# Nanobody swaps at the surface of ribosomal protein bL17

The nanobody covered a patch of bL17, a protein of the bacterial large ribosomal subunit, made up of helical surface, exposed strands and an adjoining loop. All structures and outcomes here were computed, and none was measured in the laboratory.

Target sequence: MRHKNTTKKLDREKAPRKAMLENLATSLVLYEKIVTTEAKAKTMKPLVEKLITRSKIKSVHNKQQLSQIVPDKKAVQKLLDVLGPRYKERAGGYTRIIKVGPRQGDGAKMVQIELV

Starting nanobody: QVQLQESGGGLVQAGGSLRLSCTTSGFISSIYQMSWFRQAPGEEREFVGLSNRKSGSTDYADSVKGRFTISRDNAKNTFYLQMNSLKTEDTAVYYCAAMVRLGSTIFGVIFMAYWGQGTQVTVSS

Predicted structure:
Amino acid sequence: MRHKNTTKKLDREKAPRKAMLENLATSLVLYEKIVTTEAKAKTMKPLVEKLITRSKIKSVHNKQQLSQIVPDKKAVQKLLDVLGPRYKERAGGYTRIIKVGPRQGDGAKMVQIELV
Amino acid sequence: QVQLQESGGGLVQAGGSLRLSCTTSGFISSIYQMSWFRQAPGEEREFVGLSNRKSGSTDYADSVKGRFTISRDNAKNTFYLQMNSLKTEDTAVYYCAAMVRLGSTIFGVIFMAYWGQGTQVTVSS
Repeated sequence: MRHKNTTKKLDREKAPRKAMLENLATSLVLYEKIVTTEAKAKTMKPLVEKLITRSKIKSVHNKQQLSQIVPDKKAVQKLLDVLGPRYKERAGGYTRIIKVGPRQGDGAKMVQIELV
Repeated sequence: QVQLQESGGGLVQAGGSLRLSCTTSGFISSIYQMSWFRQAPGEEREFVGLSNRKSGSTDYADSVKGRFTISRDNAKNTFYLQMNSLKTEDTAVYYCAAMVRLGSTIFGVIFMAYWGQGTQVTVSS
């Protein structure tokens, strides 16, 4: 059994990955569909769905919490004014992932992630 | 916005040939890659082949390799799928798709996909 931090990720790896996921989530909110790698889409999916769930209740507290994750003011406003109301009667499953084939060059598995 | 329109579908006998066209319009300078997909009734959409817009490099699904060829005419903004030695299992609606560069970040490029409406190809025995 390992005793040390050998199983923990480095703090620096956490910070860039978090910023990447926040950028992807912002893009999905604004464009409502984006194409990215399958790995990134699967990773960002729970973040985006949490944002939509929180946006269903329009309050100062929720606006502040959304802004901590999504720094783009237009995206925060869209979550509160458009997406929250749109999905008010839906209990989850706000996104879907569609295969769009390999990317030329590296052959990465690409998917479209979109709002339902 | 990128707009795509497929044409050239139809009925053809097994062993025959058909050429599909996909005409692109709109903000086509942002297109990274063009692809062909197909979907038979009750099946999931299947990748057929791709062409990189800048280099013209192509790649194909194993099921069509050696029989299908992708080419393009940049002056006409048209993307072609030449289908030879057609089999009944090639029967499907064929879609062209554009993978469009949405933006670049320090974390990589984000894309958007645009799809045509599809064109029916029917291969009779």

Numbering is sequential along each chain and follows no antibody scheme. Each candidate was built on and compared with the baseline, the best design up to that point.

## Histidine in place of Gln33, valine in place of Met99

The first candidate swapped two binder residues. Gln33 in CDR1 had hydrogen-bonded to the backbone of target Pro102 and Gln104, while Met99 in CDR3 had rested against target Val35 and Met110. With histidine and valine in their places, predicted binding was much weaker. No reliable complex emerged, and the effects of the two swaps could not be separated.

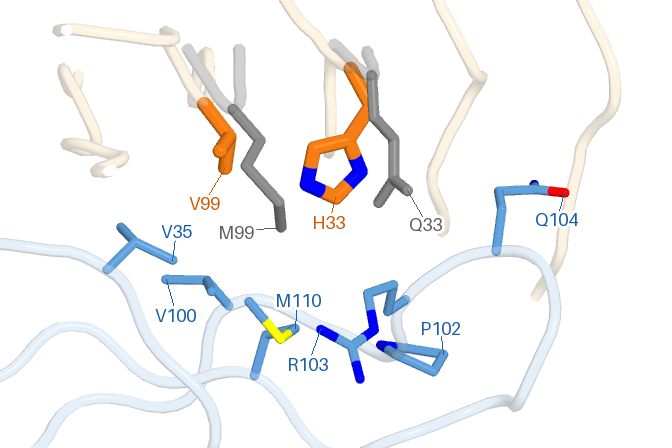
Histidine in place of Gln33 and valine in place of Met99, with old side chains gray, new ones orange, and target Val35, Pro102, Gln104 and Met110 among the residues in blue. Only one of the repeated predictions is pictured each time, with dashes for its possible hydrogen bonds; the discussion ignores those that don't recur across predictions.

## Asparagine in place of Tyr32

Asparagine replaced the binder's Tyr32, which had lain against target Arg103 and hydrogen-bonded to the backbone of target Gln104. This candidate was predicted to bind far worse and could not be placed on the target with confidence. The starting interface may have depended on contacts that the short amide could not supply.

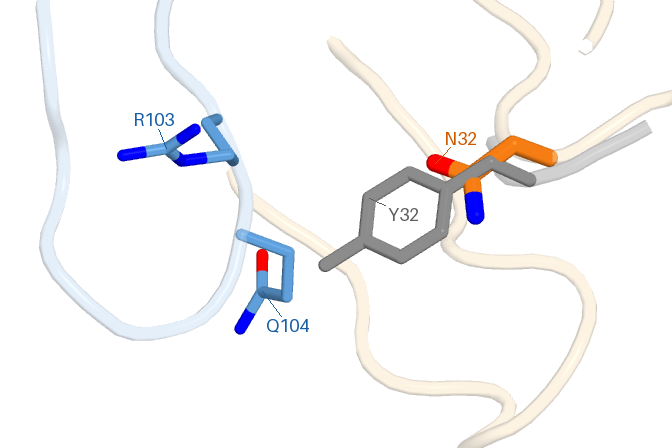
Asparagine in place of Tyr32, beside target Arg103 and Gln104.

## Tyrosine in place of Leu102, valine in place of Phe111

In CDR3, Leu102 had touched target Tyr31, and Phe111 had paired its backbone with target Val35 while covering Val35 and Met110. Changing them to tyrosine and valine made predicted binding much weaker, with no dependable pose. Losing the ring at 111 was a plausible cause, though neither swap was tested alone.

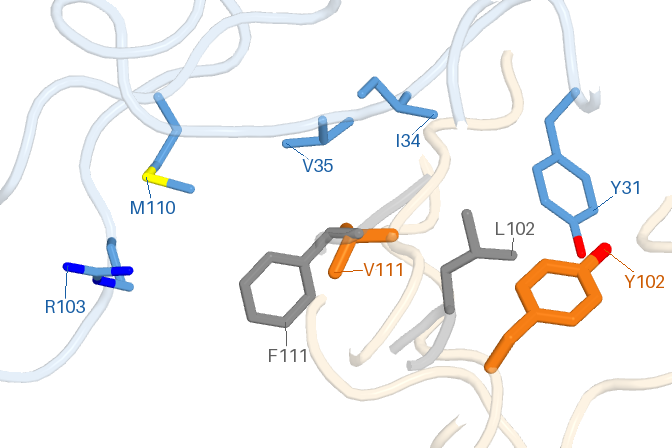
Tyrosine in place of Leu102 and valine in place of Phe111, near target Tyr31, Val35 and Met110.

## Tryptophan in place of Leu50, valine in place of Phe107

Tryptophan replaced CDR2's Leu50, a neighbor of target Pro102 and Gln104, and valine replaced CDR3's Phe107, which had sat on the target's helical Ala19 and Met20. Predicted binding was about the same, so the baseline stayed. Trp50 kept both of leucine's partners, Val107 reached only Met20, and binder Tyr32 gained contacts with target Gln104. Either both positions were tolerant, or gains offset losses.

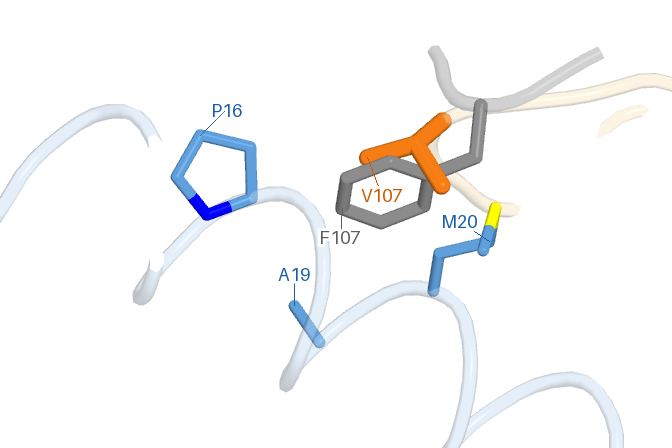
Valine in place of Phe107, with target Pro16, Ala19 and Met20.

## Leucine in place of Gln33

Binder Gln33, with its hydrogen bonds to the target backbone at Pro102 and Gln104, became leucine. The result was predicted to bind far worse, and its position on the target was uncertain. Leucine is close to glutamine in size but its side chain cannot hydrogen-bond, which suggested that the amide mattered.

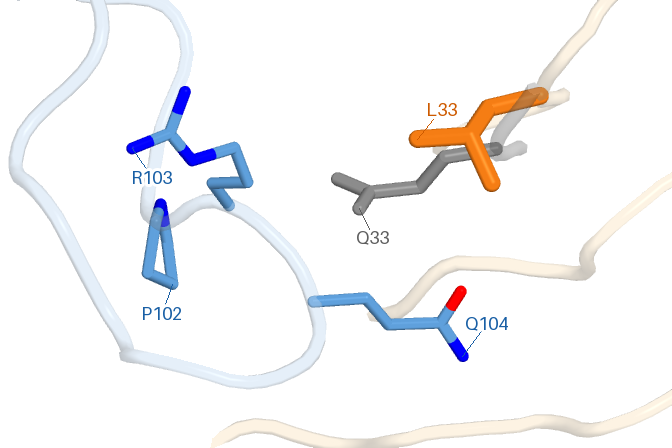
Leucine in place of Gln33, next to target Pro102, Arg103 and Gln104.

## Tyrosine in place of Phe111

This swap added a hydroxyl to the binder ring that covered target Val35 and Met110. Predicted binding was stronger, and the candidate became the baseline. Tyr111 retained that packing and the backbone hydrogen bond to Val35, and it also reached target Arg103, as did binder Met99. A ring with a polar tip probably suited a hydrophobic patch bordered by a charged residue.

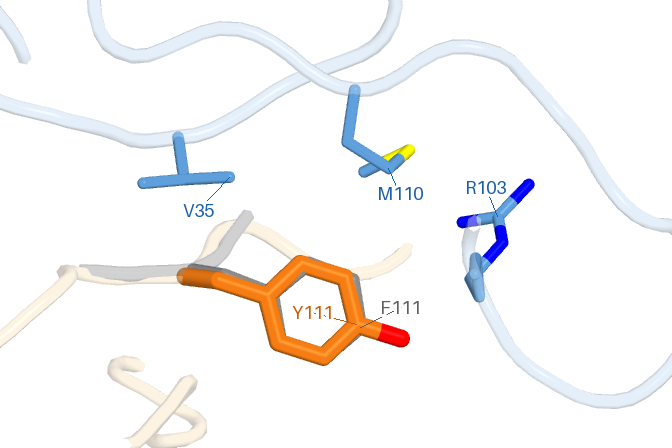
Tyrosine in place of Phe111, among target Val35, Arg103 and Met110.

## Tyrosine in place of Gln33, lysine in place of Ser57

Tyrosine replaced the binder's Gln33, which had bonded to the target backbone, and lysine replaced CDR2's Ser57, which had touched target Gln104. Much weaker predicted binding followed, without a trustworthy pose. Loss of the glutamine's hydrogen bonds was the likelier cause, given the earlier result with leucine.

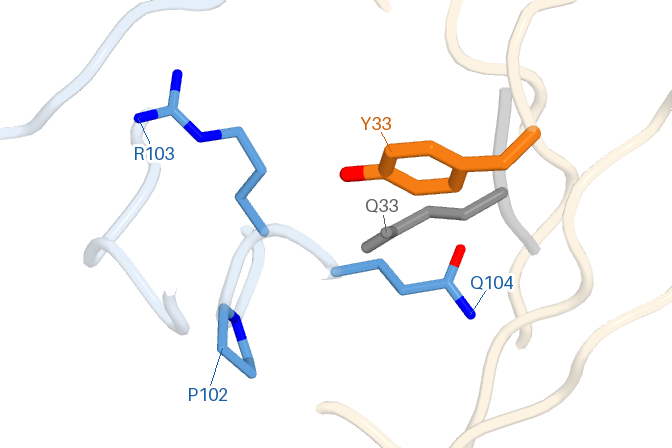
Tyrosine in place of Gln33, alongside target Pro102, Arg103 and Gln104.

## Arginine in place of Gly103

The binder's Gly103, in CDR3, had made no consistent contact with the target. With arginine there, the nanobody was predicted to bind better, and the swap was carried forward. The arginine hydrogen-bonded to target Ser27, while binder Phe107 lost a contact with target Asn23. The long side chain apparently reached a polar site on the helix that glycine could not.

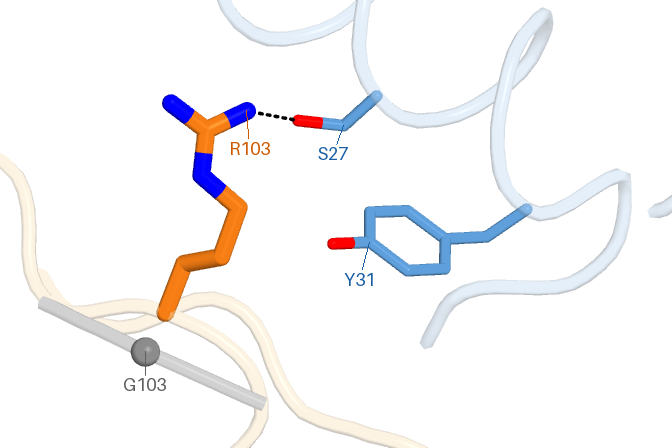
Arginine in place of binder Gly103, with target Ser27 and Tyr31.

## Lysine in place of Ser57

Lysine was next tried alone at binder Ser57, beside target Gln104. Predicted binding hardly changed, and serine stayed. Lysine touched the same glutamine, and this tolerance pointed to Tyr33 as the trouble in the earlier pair.

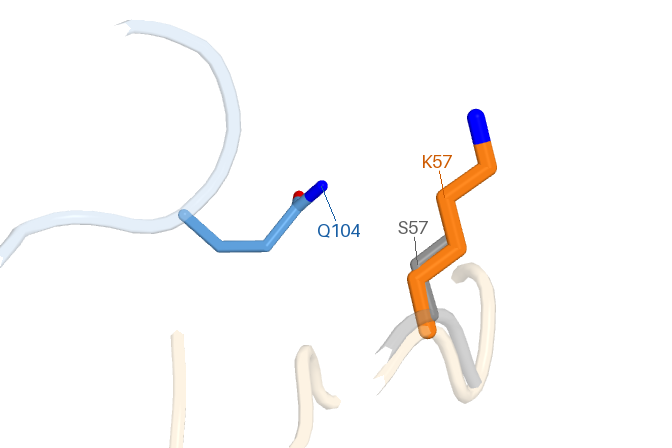
Lysine in place of Ser57, next to target Gln104.

## Proline in place of Tyr111

Proline replaced binder Tyr111, which had contacted target Val35, Arg103 and Met110. The candidate was predicted to bind far worse. Pro111 kept only the packing and backbone hydrogen bond with Val35. The nanobody also shifted, and despite some new contacts elsewhere, CDR1 lost packing against target Arg103 and hydrogen bonds to the target backbone. The aromatic ring may have helped to set the orientation of the whole binder.

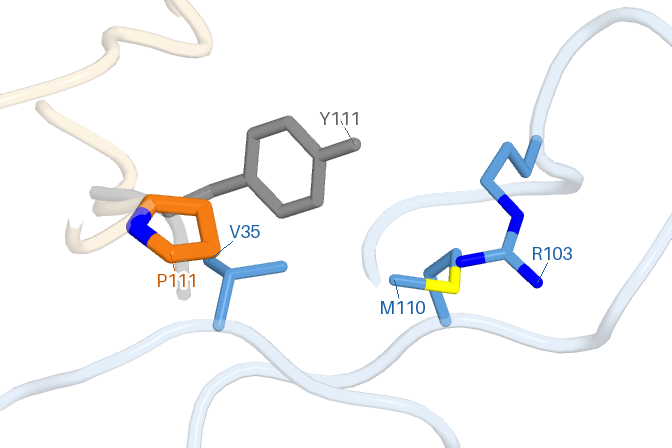
Proline in place of Tyr111, near target Val35, Arg103 and Met110.

## Serine in place of Asn52, isoleucine in place of Ala113

Asn52 in CDR2 had touched and hydrogen-bonded to target Gln104, whereas Ala113 in CDR3 had only grazed target Val35 and Gln112. Serine and isoleucine at these positions gave stronger predicted binding, and both entered the baseline.

Ser52 still touched Gln104, without the hydrogen bond, and Ile113 settled against target Val35 and Val100, taking over contacts from binder Met99 and Trp115. In CDR1, Tyr32 traded its bond to the backbone of target Gln104 for packing and a new hydrogen bond with that residue, and Gln33 gained contact with target Arg103. Better filling of the space by the two valines was a reasonable explanation, but neither swap was isolated.

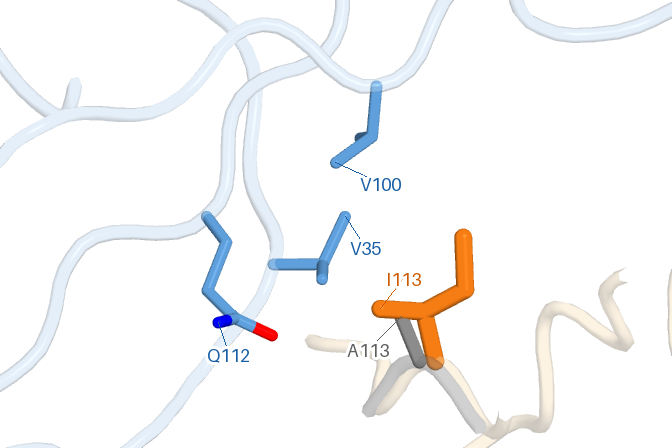
Isoleucine in place of Ala113, with target Val35, Val100 and Gln112.

## Tryptophan in place of Tyr32, aspartate in place of Phe107

Binder Tyr32, against target Arg103 and Gln104, became tryptophan, and binder Phe107, across target Pro16, Ala19 and Met20, became aspartate. The pair was predicted to bind about as well as the baseline and was not kept. Trp32 touched only Gln104. Asp107 stayed against Met20, hydrogen-bonded to its backbone, and preserved a bond from its own backbone to target Lys40. The new polar contact may have compensated for lost packing.

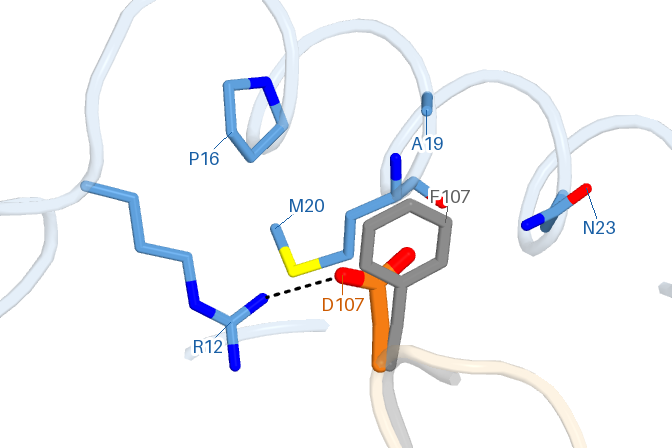
Aspartate in place of Phe107, near target Pro16, Ala19, Met20 and Asn23.

## Isoleucine in place of Leu102

Binder Leu102, which leaned on target Tyr31, was exchanged for its isomer isoleucine. Predicted binding held level, so leucine remained. Ile102 met the same ring, and binder Met99 regained contact with target Val35. Either branching pattern seemed to serve.

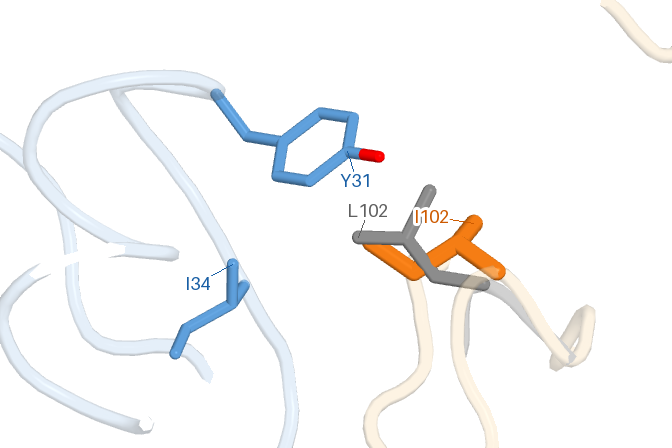
Isoleucine in place of Leu102, beside target Tyr31 and Ile34.

## Threonine in place of Tyr32

Threonine replaced binder Tyr32, which had packed against target Arg103 and Gln104 and hydrogen-bonded to the latter. There was little change in predicted binding, and the baseline stood. Thr32 merely brushed Gln104, while binder Met99 again picked up target Val35. The contacts did not explain why threonine was tolerated when asparagine had not been, though the swaps adopted in between may have made the ring dispensable.

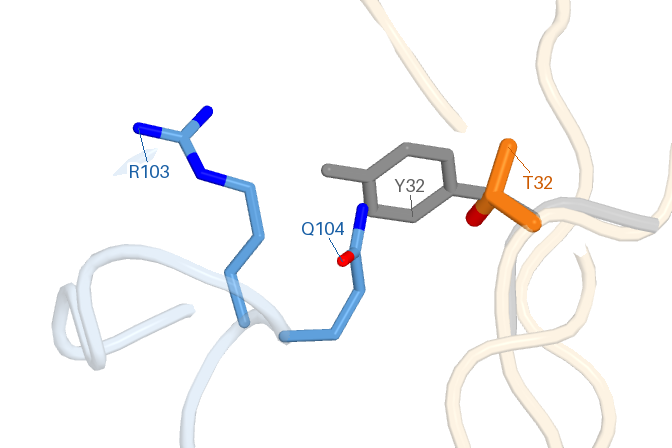
Threonine in place of Tyr32, with target Arg103 and Gln104.

## Isoleucine in place of both Leu102 and Tyr111

Isoleucine replaced binder Leu102, on target Tyr31, and binder Tyr111, on target Val35, Arg103 and Met110. Predicted binding was far weaker. Ile111 held only Val35, Ile102 scarcely reached Tyr31, and the nanobody moved, gaining some CDR3 contacts but losing CDR1 contacts with target Arg103 and Gln104. Since Ile102 alone had been neutral, the missing ring at 111 was the probable cause.

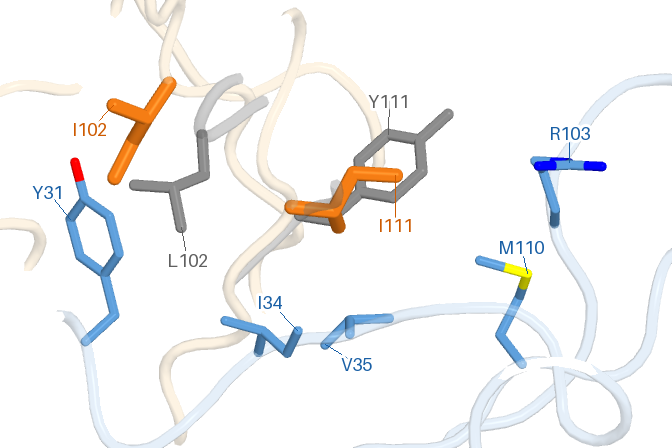
Isoleucine in place of both Leu102 and Tyr111, near target Tyr31, Val35, Arg103 and Met110.

## The design with Ser52, Arg103, Tyr111 and Ile113

The best design carried these four swaps and was predicted to bind far better than the starting nanobody, with a confidently modelled interface.

Final sequence: QVQLQESGGGLVQAGGSLRLSCTTSGFISSIYQMSWFRQAPGEEREFVGLSSRKSGSTDYADSVKGRFTISRDNAKNTFYLQMNSLKTEDTAVYYCAAMVRLRSTIFGVIYMIYWGQGTQVTVSS

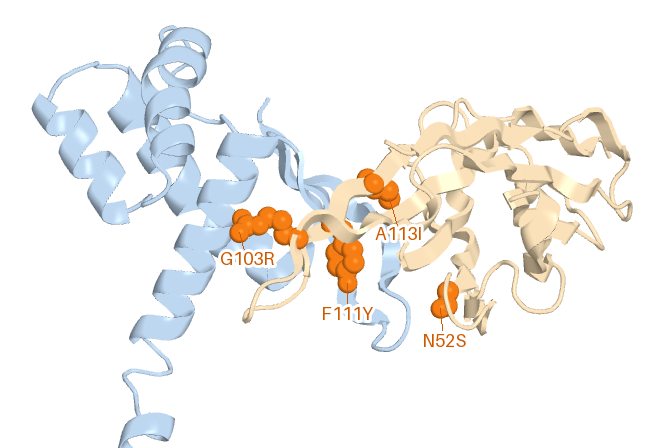
The whole final complex, with the target pale blue, the binder pale orange and the side chains that differ from the start as orange spheres.

The predictions favored a binder anchored by glutamine at 33, bonding to the target backbone at Pro102 and Gln104, and by an aromatic ring at 111, preferably tyrosine, over target Val35, Arg103 and Met110. They also favored arginine at binder position 103, reaching target Ser27, and the combination of serine at 52 with isoleucine at 113, the latter against target Val35 and Val100.

Binder positions 50, 57, 102 and 107 accepted some alternatives without predicted gain, while position 32 tolerated threonine and tryptophan on the later baseline but not asparagine on the first. The swaps to avoid were those that removed the binder's glutamine at 33 or its aromatic ring at 111, since every candidate lacking either was predicted to bind far worse.